The target is an Apea-like HEPN domain-containing protein, possibly a single domain of it: MIIQLVQDIRKALENNLYFVALSSALTLPDICGKAAYPEESSSRRRYISWYDEEIGKYEKNPEDKENMPYLSGEVIYSLRCSLLHEGNPNMNNDSLRADLPIDHFSLVIEKAKPFDIYSDSSSISNFGDKNIREYSMNVRRICMILCNVAESYYKEYKDKFHFNYEILIGMR

The starting design is a 71-residue minibinder: MLTYKELREIYLKNLRLIKLKYSMIAKEKKESSSDKEKQKYDALLDIVNQDYEDLQEAYDKELAKIDKANQ

Co-folded model of the target and the binder:
């Protein structure tokens, strides 16, 4: 199941189907989190724990770990809930939790030539007495990270994954 | 030979370095005052994009080696 899902996400990216790719990729920590933390009853805690252990700890800015916004498990889980739970295609920052350290969050879908640019961006702006924290997430980047990490995690811990059905695909 | 875990760790650490490099060049480009200098920074960003493609290719090759060893 995960291997086929990862292949489908990668194919969606190749065809510039970014909403499908992102929505599907954001389910990978649900699947991997259940395998990694089967005794944890909270799907939210499983999701965030897996993402933070396997991905999020590498997303921190090494020069400003305390203040610079980064793509944490709390942020990714909030995005996942916005896209998958509202039943409405309206994806905006209002669905992010108020306790997140990001004031303005945006998704970046680049044109073809800068489309090959894979980096996220973050900034802190002083405006009067306020610090305004912004994060721009590159959609292609996070999808590729989720695919690569989930794929190799599955291959390492195959026996921890339990699926009630099997997708058989004729071939090649 | 790498384990799957070591492969993930190397991949993510190198991707972090690519992100830092991209951010530094993009910042310098944004602060640039001339179109000629902006063209220089675009060439540097193309090199960073090549670094990502090289990383993905290396990841794919190493994953295939680990898969073969575990058959």
């Amino acid at each position: 199941m995960i291997i086929q899902l990862v292949q489908d996400i990668r194919k969606a990216l190749e065809n510039n189907l970014y909403f499908v790719a992102l929505s599907s990729a954001l389910t990978l920590p649900d699947i991997c989190g259940k395998a990694a933390y089967p005794e944890e009853s909270s799907s939210r805690r499983r999701y965030i724990s897996w993402y933070d252990e396997e991905i999020g700890k590498y997303e921190k800015n090494p020069e400003d770990k305390e203040n610079m916004p980064y793509l944490s498990g709390e942020v990714i889980y909030s995005l996942r809930c916005s896209l998958l739970h509202e039943g409405n295609p309206n994806m905006n920052n209002d669905s992010l939790r108020a306790d997140l350290p990001i004031d303005h969050f945006s998704l970046v879908i680049e044109k073809a030539k800068p489309f090959d640019i894979y980096s996220d961006s973050s900034s802190i702006s002083n405006f009067g007495d306020k610090n305004i924290r912004e994060y721009s997430m590159n959609v292609r980047r996070i999808c590729m990270i989720l695919c690569n990490v989930a794929e190799s995690y599955y291959k390492e811990y195959k026996d921890k994954f339990h699926f009630n059905y099997e997708i058989l695909i004729g071939m090649r | 030979m790498l384990t799957y875990k070591e492969l993930r760790e190397i991949y993510l650490k190198n991707l972090r370095l690519i992100k830092l490099k991209y951010s530094m060049i993009a910042k310098e480009k944004k602060e640039s005052s001339s179109d000629k200098e902006k063209q220089k920074y675009d060439a540097l960003l193309d090199i960073v994009n090549q670094d990502y493609e090289d990383l993905q290719e290396a990841y794919d090759k190493e994953l295939a080696k680990i898969d073969k060893a575990n058959q």

The site spans target helices and neighbouring loops. On binder helix 1, Arg8 forms salt bridges with target Glu54 and Glu156, Leu12 and Leu15 cover target Tyr58, Val149 and Ile145, and Lys19 pairs with target Glu59. Binder helix 2 runs from target Tyr118 past Asn148 to Lys155. All structures and binding effects here are computed rather than measured, and reflect how a predictive model judges each interface. Each mutant is built on the best design so far, the incumbent.

## Mutant 1: Y22K, D46Y, D67L

Together, Y22K, D46Y and D67L are predicted to be deleterious. Binder position 22 loses its packing against target Ser119, and Leu67 cannot keep the aspartate's salt bridge to target Lys155. The binder docks differently, its new Tyr46 only grazing target Met144 and Asn148. Either loss could matter.

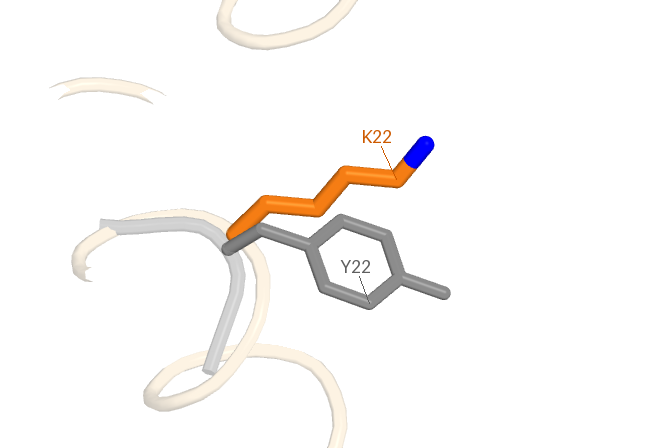
Y22K with the old binder laid onto the new pose, old side chain gray and new orange; no target residue (otherwise blue) is near enough to draw. In every panel, a dashed line is a polar contact in that particular model; the text counts only contacts that most of the models share.

## Mutant 2: K5N, R8G, Y11S

Computed binding goes down sharply with K5N, R8G and Y11S, all on helix 1. They remove the arginine that bridges target Glu54 and Glu156, the tyrosine that hydrogen-bonds to target Asn148, and a lysine near Glu156. No reliable pose emerges, and the three effects cannot be separated.

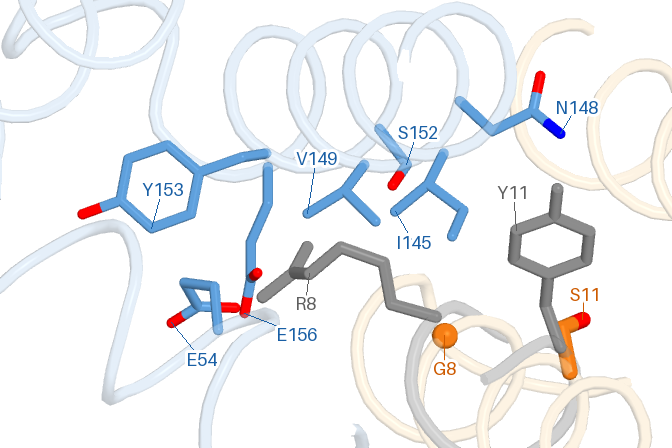
R8G and Y11S laid onto the earlier pose, among target residues including Glu54, Asn148 and Glu156.

## Mutant 3: R8Y

With R8Y alone, the design is predicted to bind worse. Besides its salt bridges, binder Arg8 lies against target Val149, Ser152 and Tyr153. Tyrosine finds no lasting partner, and the binder sits differently. A neutral, rigid ring probably cannot replace a flexible positive side chain between acidic residues.

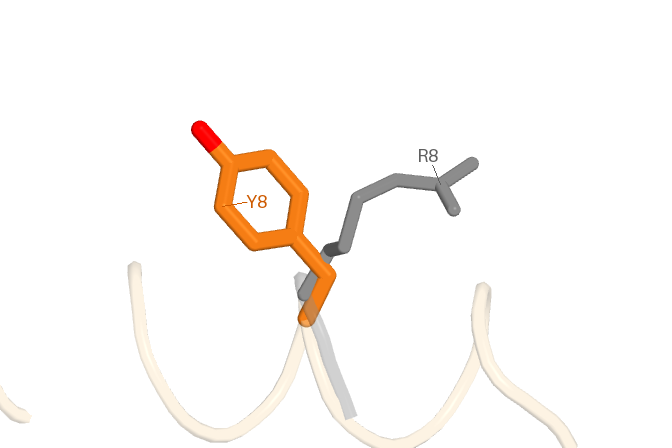
R8Y with the old binder laid onto the new pose and no target residue in drawing range.

## Mutant 4: E9S

E9S is predicted to be deleterious. Binder Glu9, on helix 1, only brushes target Tyr58, yet serine loses that touch and the pose changes. Serine may be too short to reach, though so faint a contact does not fully explain the result.

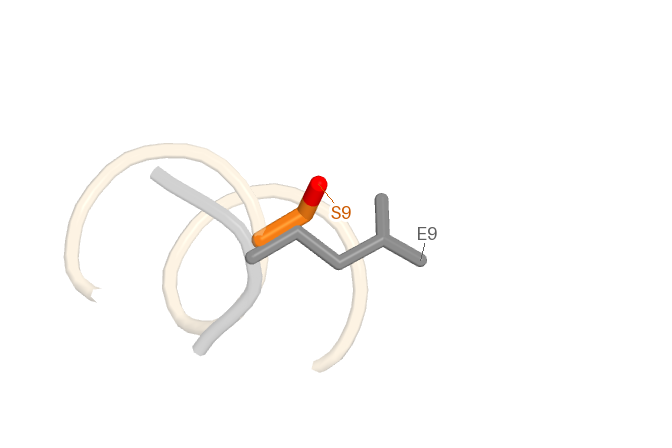
E9S with the old binder overlaid on the new pose; no target residue is close enough to show.

## Mutant 5: L12Y

The L12Y mutant is predicted to bind far worse. Binder Leu12 nestles against target Tyr58 and Val149, whereas the tyrosine version cannot be placed with confidence. The likely reason is that this hydrophobic spot between target helices has little room for a larger ring with a polar tip.

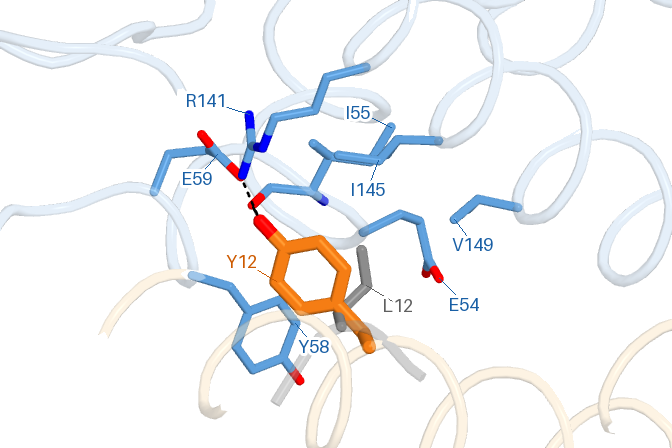
L12Y with target residues including Ile55, Tyr58, Ile145 and Val149.

## Mutant 6: E9R, L17P, Y59F

Combining E9R, L17P and Y59F is predicted to be strongly deleterious, and the docking becomes uncertain. Binder Phe59 lacks the hydroxyl that bonds to the backbone of target Asn148, and Arg9 reverses a charge beside target Tyr58. Binder Leu17 has no stable target contact, but proline there could disrupt helix 1.

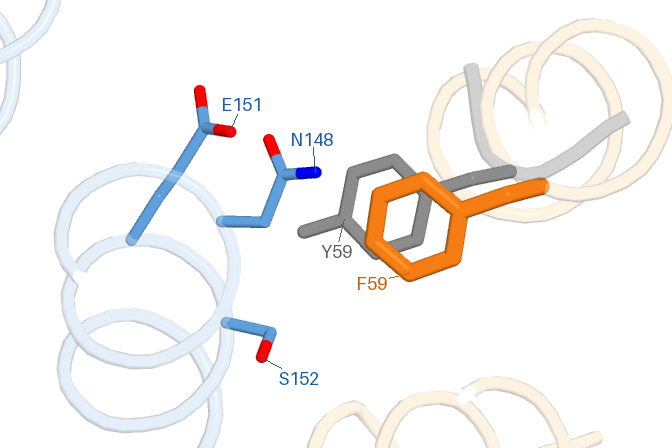
Y59F laid onto the earlier pose, beside target Asn148, Glu151 and Ser152.

## Mutant 7: Y11R

Y11R sends computed binding far down. Binder Tyr11 both rests on target Asn148 and hydrogen-bonds to it, while arginine holds no contact in a changed pose. Arginine can also donate hydrogen bonds, so the ring's shape or the absence of charge may be what suits this position.

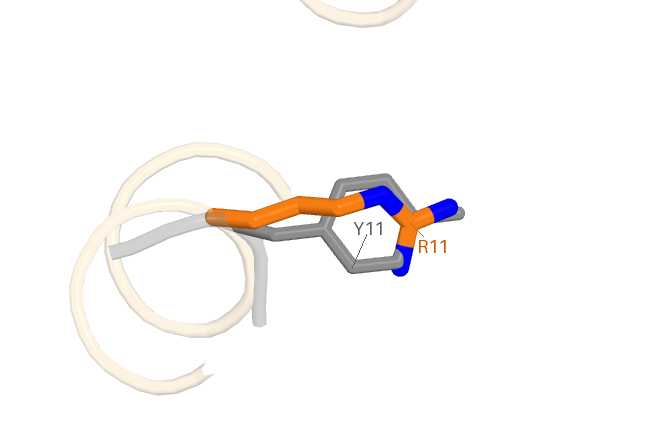
Y11R with the old binder laid onto the new pose and no target residue near enough to draw.

## Mutant 8: E37R, D51I, L63F

The helix 2 substitutions E37R, D51I and L63F are predicted to be beneficial, and all three enter the incumbent. Binder Leu63 only skims target Glu151, Ser152 and Lys155, but the broader phenylalanine packs against them. Nearby, binder Tyr4 and Arg8 rearrange their contacts with target Ser152. Binder positions 37 and 51 have no persistent target contact before or after, which makes Phe63 the plausible contributor, although this mutant does not isolate it.

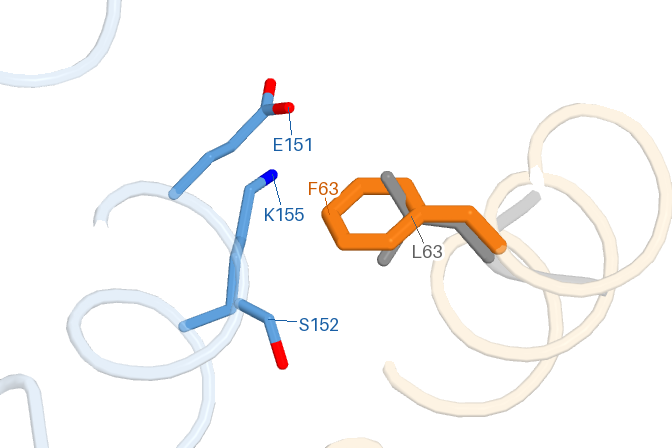
L63F with target Glu151, Ser152 and Lys155.

## Mutant 9: L12A, Y59F, F63L

With L12A, Y59F and the reversion F63L, predicted binding is much worse. Binder Ala12 still meets target Tyr58 but no longer reaches Val149. Binder Phe59 stays against target Asn148 without the backbone hydrogen bond, and Leu63 keeps only target Glu151. The pose shifts, perhaps because the fit loosens on both helices at once.

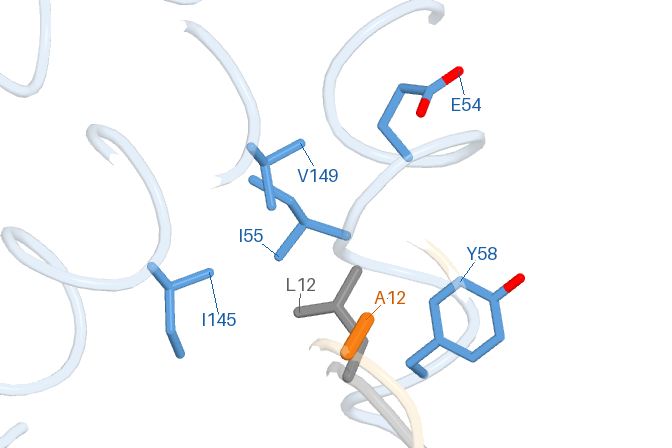
L12A with target Glu54, Ile55, Tyr58, Ile145 and Val149.

## Mutant 10: Q39K

Computed binding goes up with Q39K, which is carried forward. Neither glutamine nor lysine at this helix 2 position engages the target steadily. Elsewhere, binder Glu9 gains a hydrogen bond to target Tyr58, and binder Asn49 gains one to the backbone of target Tyr118. The effect appears indirect, and the contacts do not show how it arises.

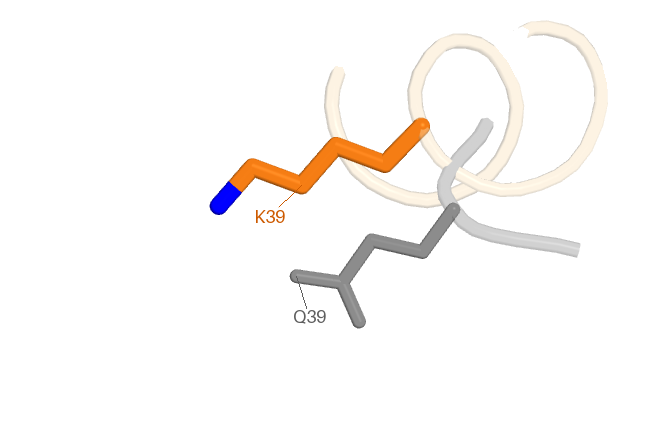
Q39K, with no target residue close enough to draw.

## Mutant 11: L15F

L15F is predicted to be highly deleterious. Binder Leu15 sits on target Ile145, a pairing of aliphatic side chains that phenylalanine fails to maintain. The newly gained hydrogen bonds from binder Glu9 and Asn49 disappear, and a new salt bridge from binder Lys19 to target Asp120 does not compensate. Shape seems to matter here beyond hydrophobicity alone.

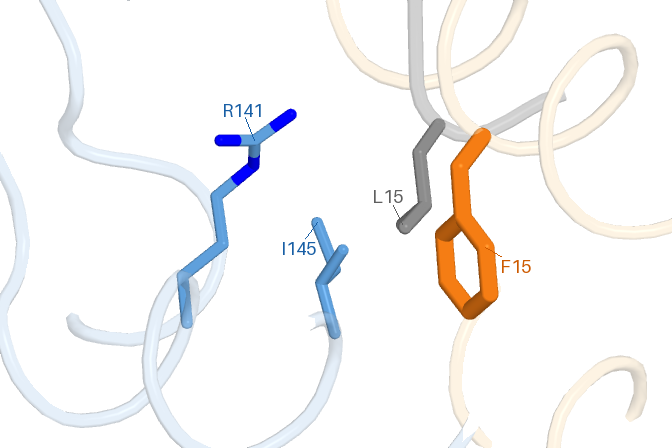
L15F beside target Arg141 and Ile145.

## Mutant 12: K5D

Under K5D, computed binding falls steeply, and no dependable pose remains. Binder Lys5 makes only glancing contact with target Glu156, so lost packing is an unlikely cause. Aspartate may instead be repelled by target Glu156 and Glu54, the acidic partners of binder Arg8.

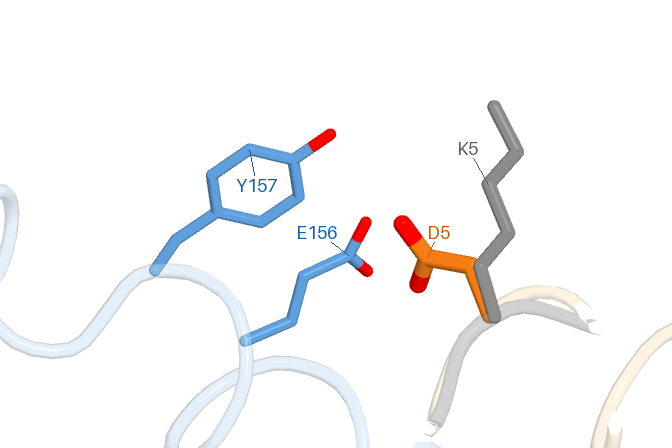
K5D laid onto the earlier pose, near target Glu156 and Tyr157.

## Mutant 13: Y11L

The Y11L mutant is predicted to bind worse. Leucine cannot supply the tyrosine's hydrogen bond to target Asn148, and it settles against target Met1 and Ile31 in a different pose. Taken with Y11R, this suggests that the position benefits from having a ring and a polar group together.

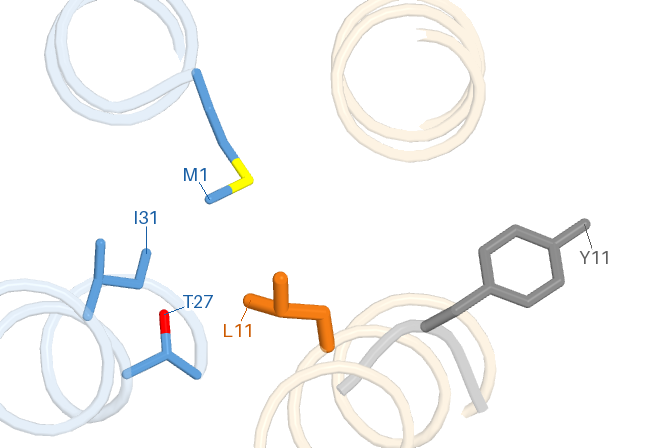
Y11L with the old binder laid onto the new pose, beside target Met1, Thr27 and Ile31.

## Mutant 14: R8H, K19Y, Y52N

A large drop in computed binding follows R8H, K19Y and Y52N. Binder His8 hydrogen-bonds to target Glu54 and Ser152 but lacks the arginine's salt bridges. Binder Tyr19 stays on target Asp120 while losing Glu59, and binder Asn52 still touches target Tyr118. The lost charge pairs are a reasonable explanation, even though binder Lys5 picks up target Glu54, but no single substitution can be blamed.

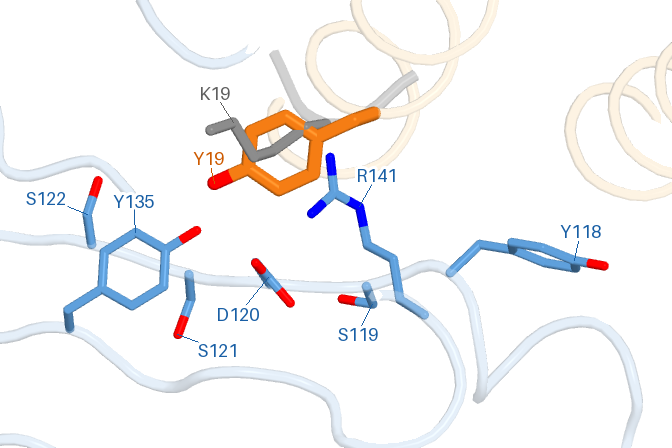
K19Y with target residues including Asp120, Tyr135 and Arg141.

## Mutant 15: Y4N, S23Q, D67Y

Y4N, S23Q and D67Y are jointly predicted to be very deleterious, leaving the binder without a convincing placement. In the incumbent, binder Tyr4 lies on target Lys155 and Glu156 while binder Asp67 pairs with the same lysine, so replacing both may release this end of the interface. Binder Ser23 lightly touches target Asp120 to Ser122, and its part is unclear.

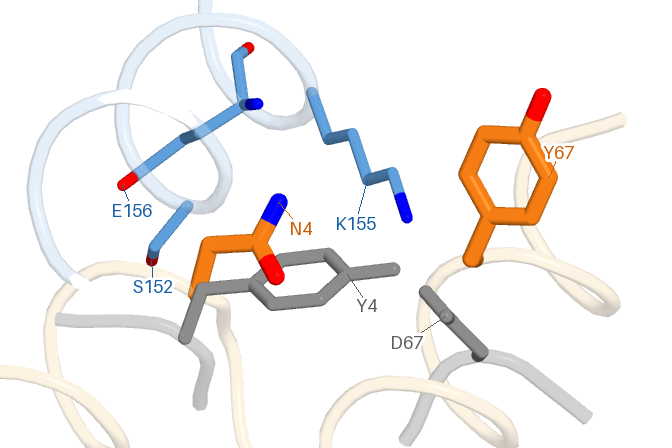
Y4N and D67Y with target Ser152, Lys155 and Glu156.

## Mutant 16: E9N

E9N is predicted to be neutral, so the incumbent keeps Glu9. Asparagine preserves both the packing and the hydrogen bond with target Tyr58, although binder Asn49 loses its packing on target Tyr118. The negative charge looks dispensable. A polar group with more reach than serine may be enough, though serine was tried on an earlier incumbent.

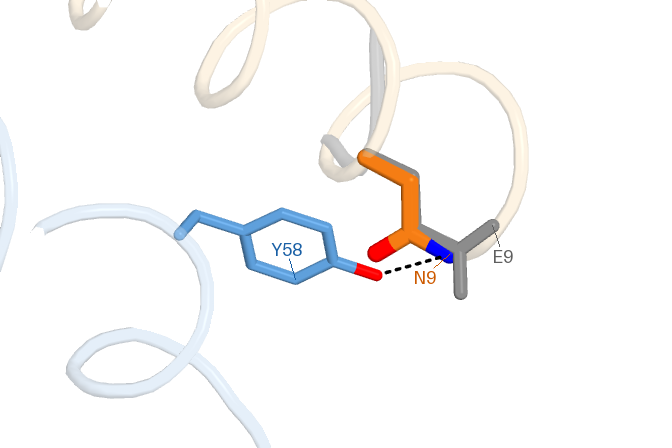
E9N beside target Tyr58.

## Mutant 17: F63I

With F63I, the design is predicted to bind much worse. Binder Phe63 rests on target Glu151 and Ser152, and the shorter, branched isoleucine holds neither. The pose shifts, breaking the salt bridge from binder Arg8 to target Glu156 and the hydrogen bond from binder Glu9 to target Tyr58. This single substitution supports the idea that the ring helps seat the wider interface.

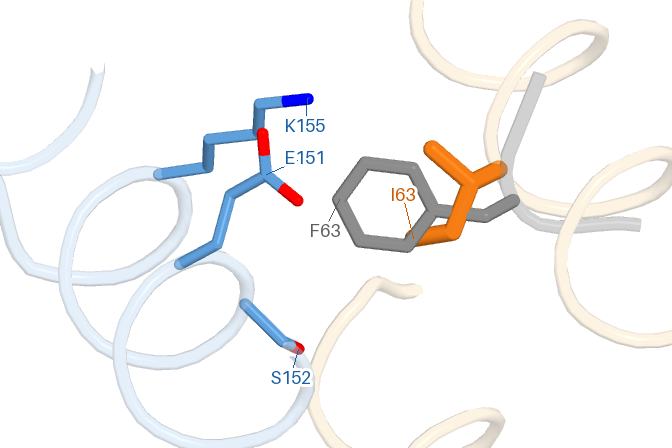
F63I with target Glu151, Ser152 and Lys155.

## The resulting design

The best design overall is mutant 10, which carries E37R, Q39K, D51I and L63F and is predicted to bind far better than the start, with a confidently modelled interface: MLTYKELREIYLKNLRLIKLKYSMIAKEKKESSSDKRKKKYDALLDIVNQIYEDLQEAYDKEFAKIDKANQ

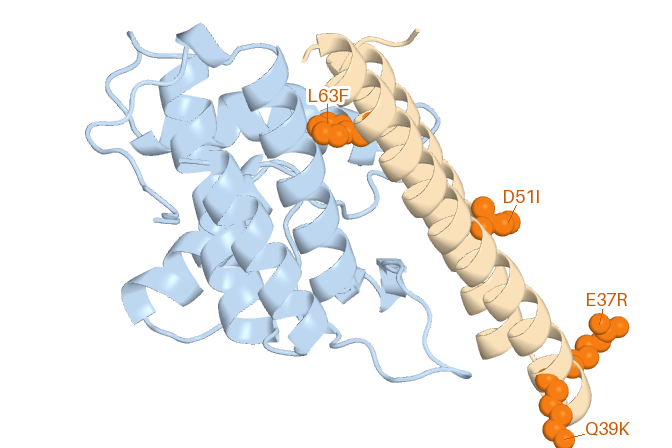
The whole final complex, target pale blue and binder pale orange, with side chains that differ from the start as orange spheres.

## What this target wants

On binder helix 1, the predictions favor a long positive side chain, Arg8, between target Glu54 and Glu156, and Tyr11 against target Asn148. They favor leucine at binder positions 12 and 15 for the hydrophobic patch of target Tyr58, Ile145 and Val149. Binder position 9 accepts glutamate or asparagine beside target Tyr58. On helix 2, the preference is for an aromatic Phe63 over target Glu151 and Ser152, while Lys39 helps for reasons the contacts leave open.

Binder Tyr4, Lys19, Tyr59 and Asp67 also look worth keeping, for their contacts with target Glu156, Glu59, Asn148 and Lys155 respectively, although they are changed only in combinations. The predictions argue against aromatic rings at binder positions 8, 12 and 15, aspartate at 5, serine at 9, arginine or leucine at 11, and isoleucine at 63.